Editing a nanobody against an Actinocorallia herbida anti-sigma regulatory factor

The target is an anti-sigma regulatory factor (Ser/Thr protein kinase) from Actinocorallia herbida.

Target sequence: MTQDDLFLTLLASPATPGLARTLISQRLTKWNMTDILDNALIVASELLANAVEAAPGAELRLHLRHVQNPRGILFRVWDPSPRAPLPRATAALTLTSIDAAPEDAWDHGGGWGLPIVQSLSTACGHTPTPPKGKWVWSHLTS

Starting nanobody, numbered sequentially along the chain: QVQLQESGGGLVQPGGSLRLSCAASGTISSSYPMGWYRQAPGKERELVASIFETTETYYAESVEGRFTISRDNVKNTLYLQMNSLKPEDTAMYYCRDQTSNSWGQGTQVTVSS

Predicted starting complex, target first:
């Protein structure tokens, strides 16, 4: 962790997205990265919503890091759920826990979180953190 | 465009040790998490160990206490020290940064008497 990182423990609550948006906005303004601010806030909202849905009421970890070469940010959210971030489906049918319900009768509801993150990110992914939880992360370039 | 090359696999007896290396050719960002994965015949790939920067590490329960992941940011090299090897550790081992959409050829680890 670099000395300029934003690293927070937050509760998975309805107030969490608003607080996170404020802190992210302040940090990106400090880093002179307002050119990616709108995208960063959308990505943060989607990752936080995924974490709250996966682990309601749990403690979440939020990490925002200024990165170089190329210039940008790394944003990641930890939650204690082992469930990988997936578009929501009418039913969770996958035997591998992630593929079960692609496109059976998808609408545009809460299943958009990962597609929006993927479309706005230079790179994104998730990493399990045994014995529990996972980081879900996004890299955006300025 | 980073290319990752795994090495250090081989045949070893139960209880033995191996050290896997993953060398990067090209520029690698320390901002991306890296990890070791393995795939045994007929099974899905699974995470063995991951590292963020140099000190934030995670291990699968099946290898905790026996394997150690480490990273040399100067050499852009990722390591997996594997001690107390068991037959169930037999697999093809892959190094990956989390942004890669492809898997390399990996390095085979076989634990057999």
């Amino acid at each position: 962790m670099t000395q300029d990182d934003l690293f927070l423990t937050l509760l998975a609550s309805p107030a969490t997205p608003g607080l996170a948006r404020t802190l992210i906005s302040q940090r990106l303004t400090k880093w002179n990265m307002t050119d990616i601010l709108d995208n960063a806030l959308i990505v943060a909202s989607e990752l936080l919503a995924n974490a709250v849905e996966a682990a309601p009421g749990a403690e979440l970890r939020l990490h925002l890091r200024h990165v170089q070469n190329p210039r940008g940010i790394l944003f990641r959210v930890w939650d204690p759920s082992p469930r990988a971030p997936l578009p929501r489906a009418t039913a969770a049918l996958t035997l591998t826990s992630i593929d079960a319900a692609p496109e059976d009768a998808w609408d545009h509801g809460g299943g958009w979180g990962l597609p929006i993150v993927q479309s706005l990110s230079t790179a994104c992914g998730h990493t399990p953190t045994p014995p529990k939880g996972k980081w879900v992360w996004s890299h955006l370039t300025s | 465009q980073v290319q990752l090359q795994e090495s250090g696999g081989g045949l070893v007896q139960p209880g033995g040790s191996l050290r896997l290396s993953c060398a990067a050719s090209g520029t690698i960002s320390s901002s991306y998490p890296m990890g070791w994965y393995r795939q045994a015949p007929g099974k899905e790939r699974e995470l063995v160990a991951s590292i963020f920067e140099t000190t934030e590490t995670y291990y699968a329960e099946s290898v905790e206490g026996r394997f150690t992941i480490s990273r040399d940011n100067v050499k852009n090299t990722l390591y997996l020290q594997m001690n107390s090897l068991k037959p169930e550790d037999t697999a093809m081992y892959y190094c990956r940064d989390q942004t890669s959409n492809s898997w390399g050829q990996g390095t085979q680890v076989t634990v057999s008497s």

All structures and binding outcomes here are computed predictions, and none has been checked by experiment.

Where does the F52E/Q98L mutant stand in predicted binding relative to the reference, the best design so far and at present the starting nanobody? Far behind. In the reference, F52 in CDR2 lies against the target's H63, L74 and R76, and Q98 in CDR3 rests on the target's W137. The mutant cannot be placed reliably on the target, and the loss cannot be divided between the edits.

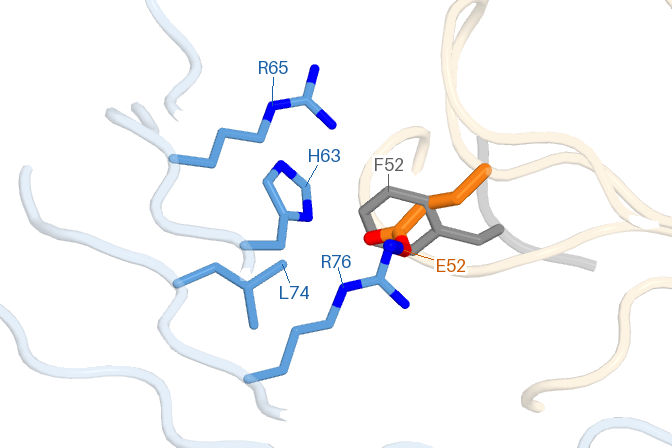
F52E near the target's H63, R65, L74 and R76, with the old side chain gray, the new one orange and target residues blue. Each close-up shows one of several predicted models, with close polar atoms joined by dashes; the text follows the consensus of the predictions, so the two can differ.

If Y58R/Y59K goes into the binder, is the modelled complex more or less stable? Much less stable. In CDR2, Y58 lies against the target's T129 and W135 and hydrogen-bonds to W135, while Y59 only grazes the target's P130. No dependable binding mode emerges with two flexible cations in their place. Y58 has more contact to lose, which makes it the likelier cause.

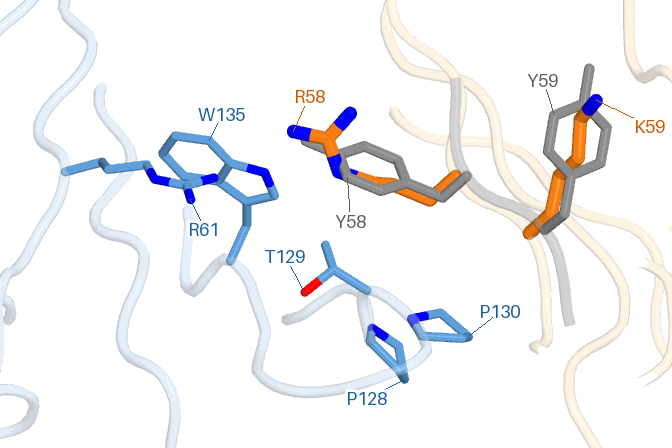
Y58R/Y59K beside the target's P128, T129, P130 and W135.

Is predicted binding impaired by F52N/Y58I? Yes, severely. The edits remove the CDR2 rings that cover the target's L74 and W135, and the mutant's position becomes uncertain. Asparagine is small and polar, and isoleucine offers neither a flat face nor a hydroxyl, so either could contribute.

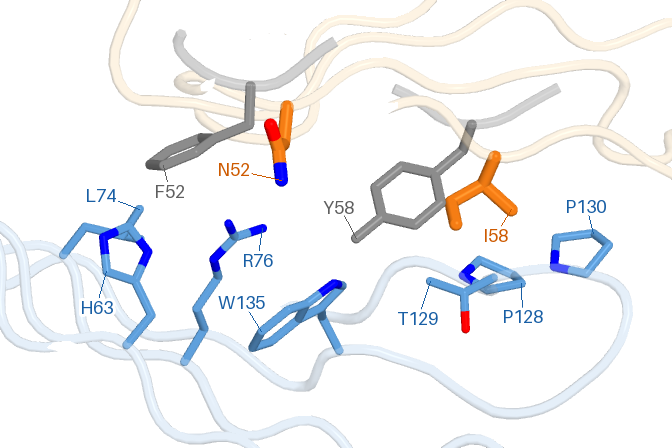
F52N/Y58I with the target's H63, L74, R76, T129 and W135.

Where does S31K/Y58E rank against the reference in predicted binding? Behind it. S31 in CDR1 just brushes the target's R65, V67 and L74, so a lysine there could bring like charges together. Glutamate at 58 also gives up the ring that meets the target's W135. Both explanations are tentative, as the mutant has no trustworthy fit.

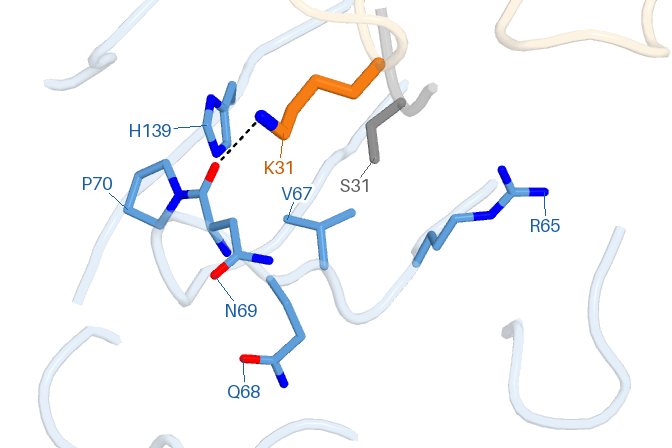
S31K near the target's R65, V67 and P70.

Would Y32Q/S50H make the computed complex more or less stable? Far less stable. Y32 in CDR1 both leans on and hydrogen-bonds to the target's H139, while S50 in CDR2 sits at the edge of contact with the target's T127 and P128. Glutamine may supply too little surface, or histidine too much bulk, but no convincing arrangement is found to tell which.

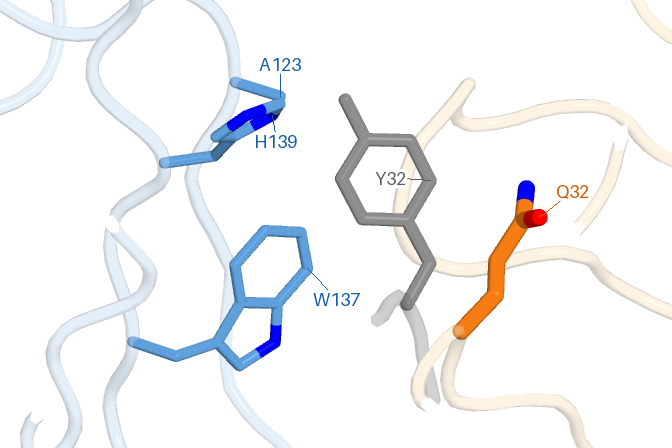
Y32Q, overlaid on the reference pose, with the target's A123, W137 and H139.

Does F52E alone impair predicted binding? Yes, heavily. This edit is enough to unsettle the complex without Q98L. Glutamate might seem a good partner for the target's R76, but F52 also covers the target's H63 and L74, and burying a carboxylate against leucine is costly. The site appears to value nonpolar surface over an opposite charge.

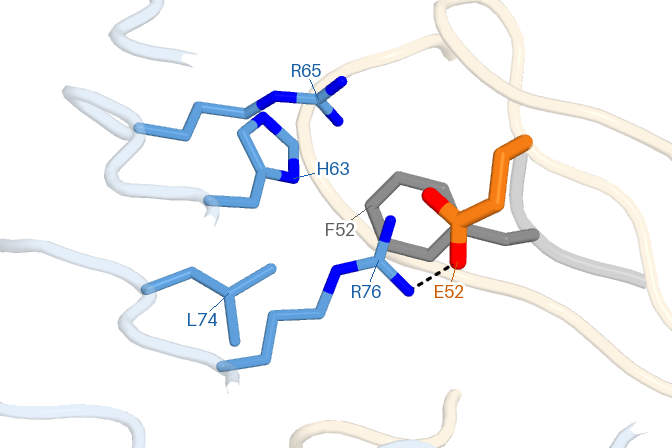
F52E among the target's H63, R65, L74 and R76.

How does F52M compare with the reference in predicted binding? It falls far behind. Methionine keeps the position hydrophobic, yet the mutant has no well-defined place on the target. Hydrophobicity alone is evidently insufficient, and the rigid, flat ring is probably what fits against the target's H63, L74 and R76.

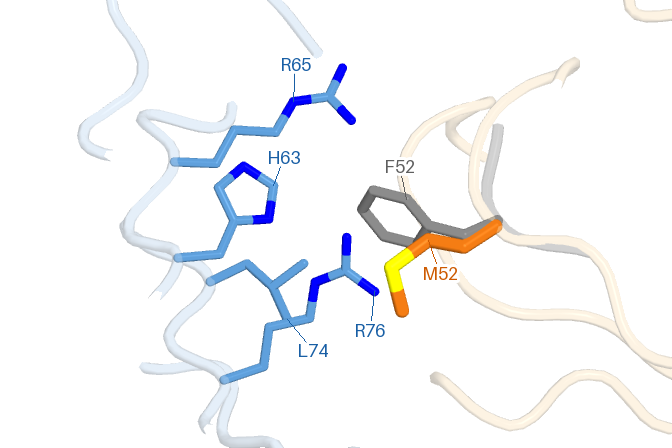
F52M, superimposed on the reference pose, with the target's H63, R65, L74 and R76.

With F52R in the binder, is the complex expected to gain or lose stability? It loses a great deal, and its geometry is left in doubt. Arginine would bring positive charge close to the target's R65 and R76. Since acidic and neutral replacements also fare badly, however, the missing phenyl ring is the simpler explanation.

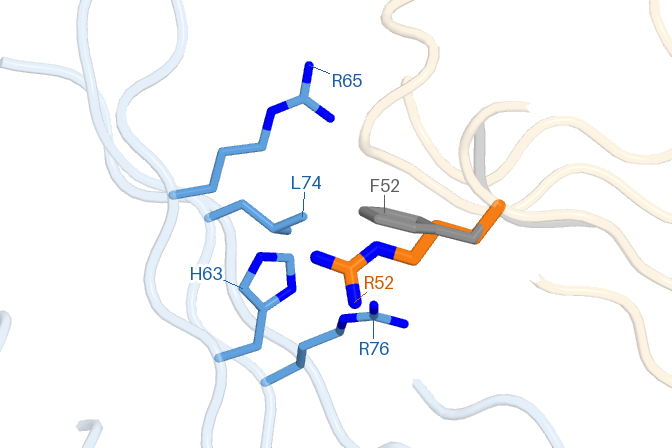
F52R, placed on the reference pose, with the target's H63, R65, L74 and R76.

Is modelled binding harmed by S30D/S50A? Yes, greatly. S30 in CDR1 has no consistent partner, and S50 only skims the target's T127 and P128. These sparse contacts do not explain why the mutant lacks a reliable fit, but they do warn that a lightly engaged position is not necessarily free to change.

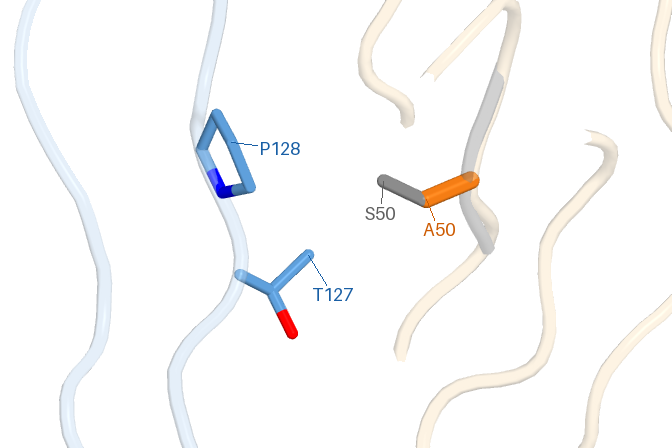
S50A, overlaid on the reference pose, beside the target's T127 and P128.

Where does P33Y stand relative to the reference in predicted binding? About level. P33 in CDR1 rests on the target's W137. Tyrosine keeps that contact, extends to the target's T127 and R76, and hydrogen-bonds to R76. Meanwhile the binder's E53 loses its hydrogen bond to the backbone of the target's M1. A large ring fits here, though gains and losses may cancel, and the reference stays unchanged.

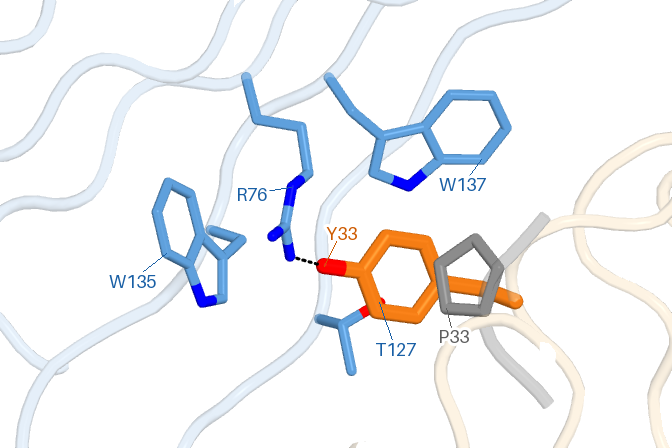
P33Y with the target's R76, T127, W135 and W137.

If S30Y/P33L is introduced, is the predicted complex more or less stable? Less stable, with no clear binding mode. The edits add bulk at position 30, which has no regular partner, and put a branched chain where proline meets the target's W137. Leucine may suit that flat indole less well than a ring does, though this pair cannot establish it.

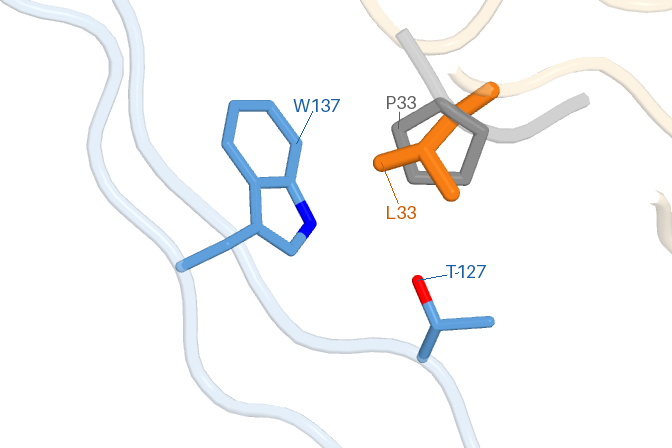
P33L next to the target's T127 and W137.

Is predicted binding impaired by Q98D? Not at all; it is enhanced. Glutamine simply lies against the target's W137, whereas aspartate keeps that contact and hydrogen-bonds to both T127 and W137. A short carboxylate seems well placed to accept bonds from the threonine hydroxyl and the indole NH.

The binder also shifts. Its Y32 reaches the target's A123, its F52 trades the target's H63 and L74 for T127 and W135, and its E53 lets go of the target's M1. Q98D is carried forward in the new reference.

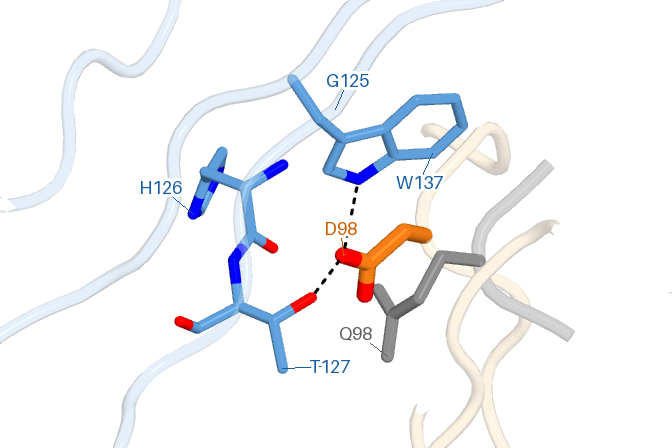
Q98D with the target's G125, H126, T127 and W137.

Where does Y32M fall in predicted binding relative to this reference? Behind it. Y32 touches the target's A123, W137 and H139 and hydrogen-bonds to H139. Methionine reaches L74 and H139 but cannot supply the hydroxyl's bond. In the binder's CDR3, D98 also loses its hydrogen bond to the target's W137, and T99 loses contact with that residue. The tyrosine therefore seems to help seat the neighboring loop.

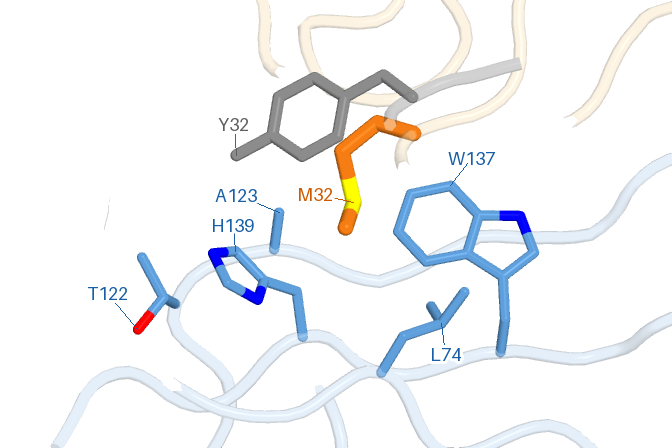
Y32M with the target's L74, A123, W137 and H139.

Would F52W/E56Q leave the modelled complex more or less stable? Much less stable, and without a credible fit. F52 now sits against the target's R76, T127 and W135, where tryptophan may be too large. Glutamine at 56, also in CDR2, cannot keep the glutamate's salt bridge to the target's R76. Either edit could be responsible.

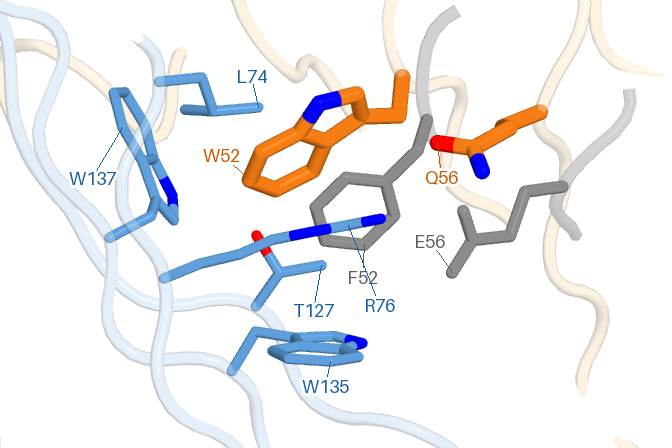
F52W/E56Q with the target's L74, R76, T127 and W135.

Does P33M/F52Y weaken predicted binding? Yes, sharply, and the binder's placement becomes unreliable. Methionine replaces a compact ring on the target's W137 with a flexible chain, while tyrosine adds a hydroxyl where F52 meets the target's R76, T127 and W135. Even a conservative change may be hard to accommodate at 52, although its effect is not isolated here.

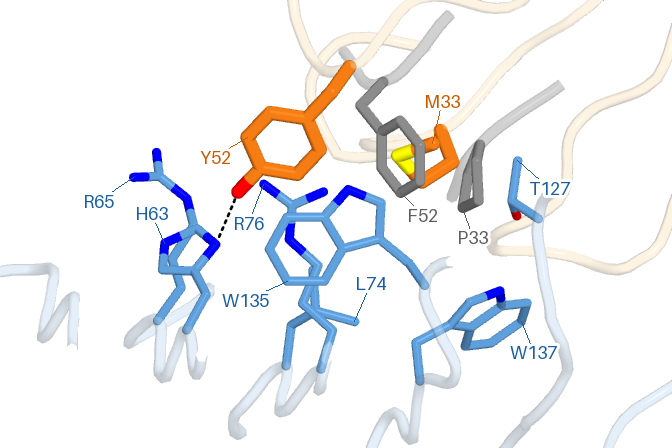
P33M/F52Y with the target's R76, T127, W135 and W137.

Where does P33F/N101K stand against the reference in predicted binding? Ahead of it. Proline touches only the target's W137, whereas phenylalanine spans T127, W135 and W137. In CDR3, N101 has no lasting contact, but the longer lysine hydrogen-bonds to the backbone of the target's C124. Both plausibly help, and neither can take sole credit.

As the pose adjusts, the binder's Y32 and F52 meet the target's L74, and its Y58 settles against W135. Y32 gives up the target's A123 and the bond to H139, and F52 leaves T127. Both edits join Q98D in the reference.

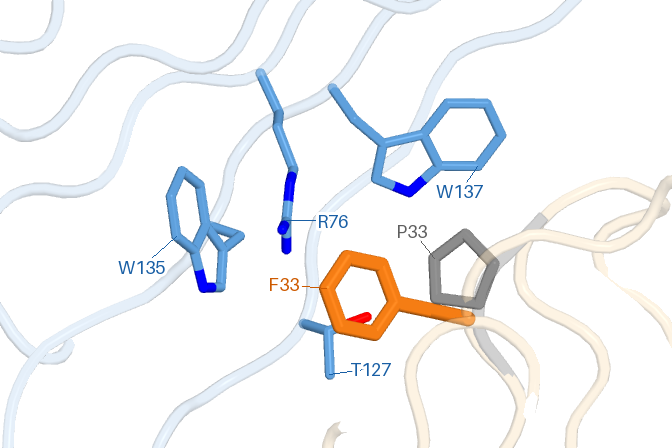
P33F with the target's R76, T127, W135 and W137.

If F33L goes into the binder, is the computed complex more or less stable? Far less stable. With leucine replacing the ring that spans the target's T127, W135 and W137, no firm pose is found, even with K101 retained. Proline and tyrosine are both tolerated here in the starting design, so a rigid ring probably suits this tryptophan surface better than a branched chain.

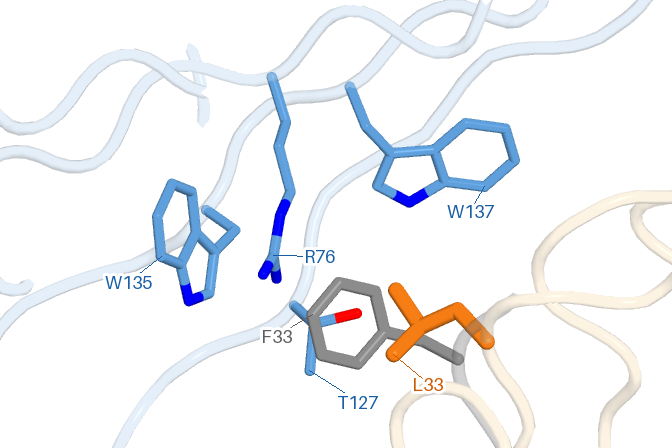
F33L with the target's R76, T127, W135 and W137.

Is predicted binding impaired by S30P/Y59E? No, it improves. Where serine has no regular partner, proline rests against the target's P70, and it may also stiffen CDR1. Glutamate at 59 only grazes the target's P130, just as tyrosine does. Elsewhere, the binder's Y32 regains its hydrogen bond to the target's H139, and its Y58 gains contact with P130. The edits' separate shares are unknown, and both are kept.

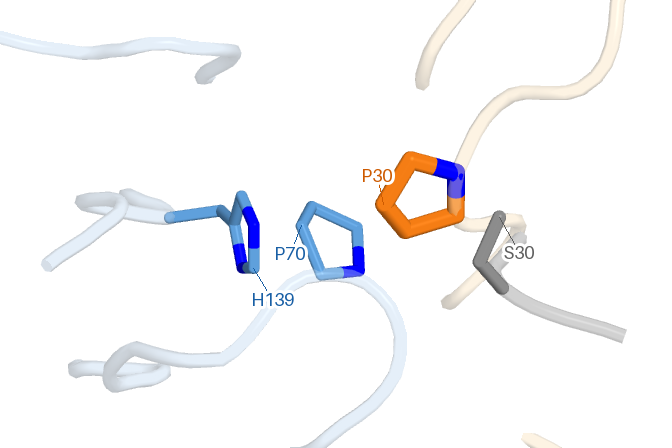
S30P near the target's P70 and H139.

The best design overall is thus S30P/P33F/Y59E/Q98D/N101K, with a confidently modelled interface and predicted binding far better than that of the starting nanobody.

Final sequence: QVQLQESGGGLVQPGGSLRLSCAASGTISPSYFMGWYRQAPGKERELVASIFETTETYEAESVEGRFTISRDNVKNTLYLQMNSLKPEDTAMYYCRDDTSKSWGQGTQVTVSS

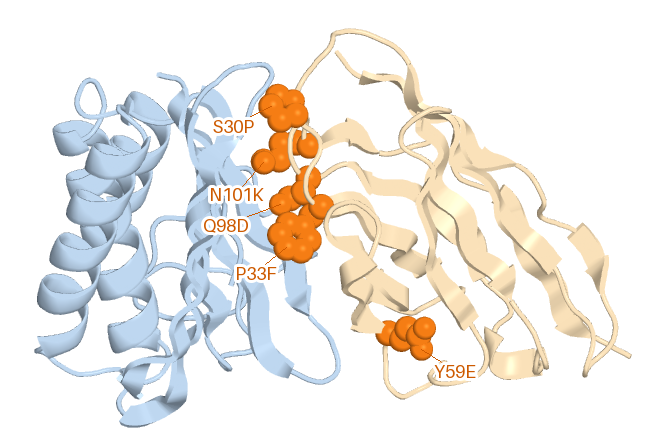
The whole final complex, with the target pale blue, the binder pale orange and side chains that differ from the start as orange spheres.

The predictions favor a binder that covers this target's exposed strands with aromatic rings. These are phenylalanine at 52 against the target's H63, L74 and R76, phenylalanine at 33 across T127, W135 and W137, and tyrosine at 32 on H139. Tyrosine at 58, on the target's W135, also looks worth keeping, though it is never changed alone.

Among polar residues, the clearest predicted gain is aspartate at 98, bonding to the target's T127 and W137 and, in the final design, the H126 backbone. The binder's E53 and E56 pair with the target's R65 and R76, and its S50 bonds to the P128 backbone. Lysine at 101 and proline at 30 extend the interface to the target's C124 and P70, although their support comes from paired edits.

The predictions argue against charged or flexible replacements at 52, leucine at 33 and methionine at 32, and they suggest caution in changing S50 or Y58. On this surface, the shape of a side chain appears to matter as much as its hydrophobicity.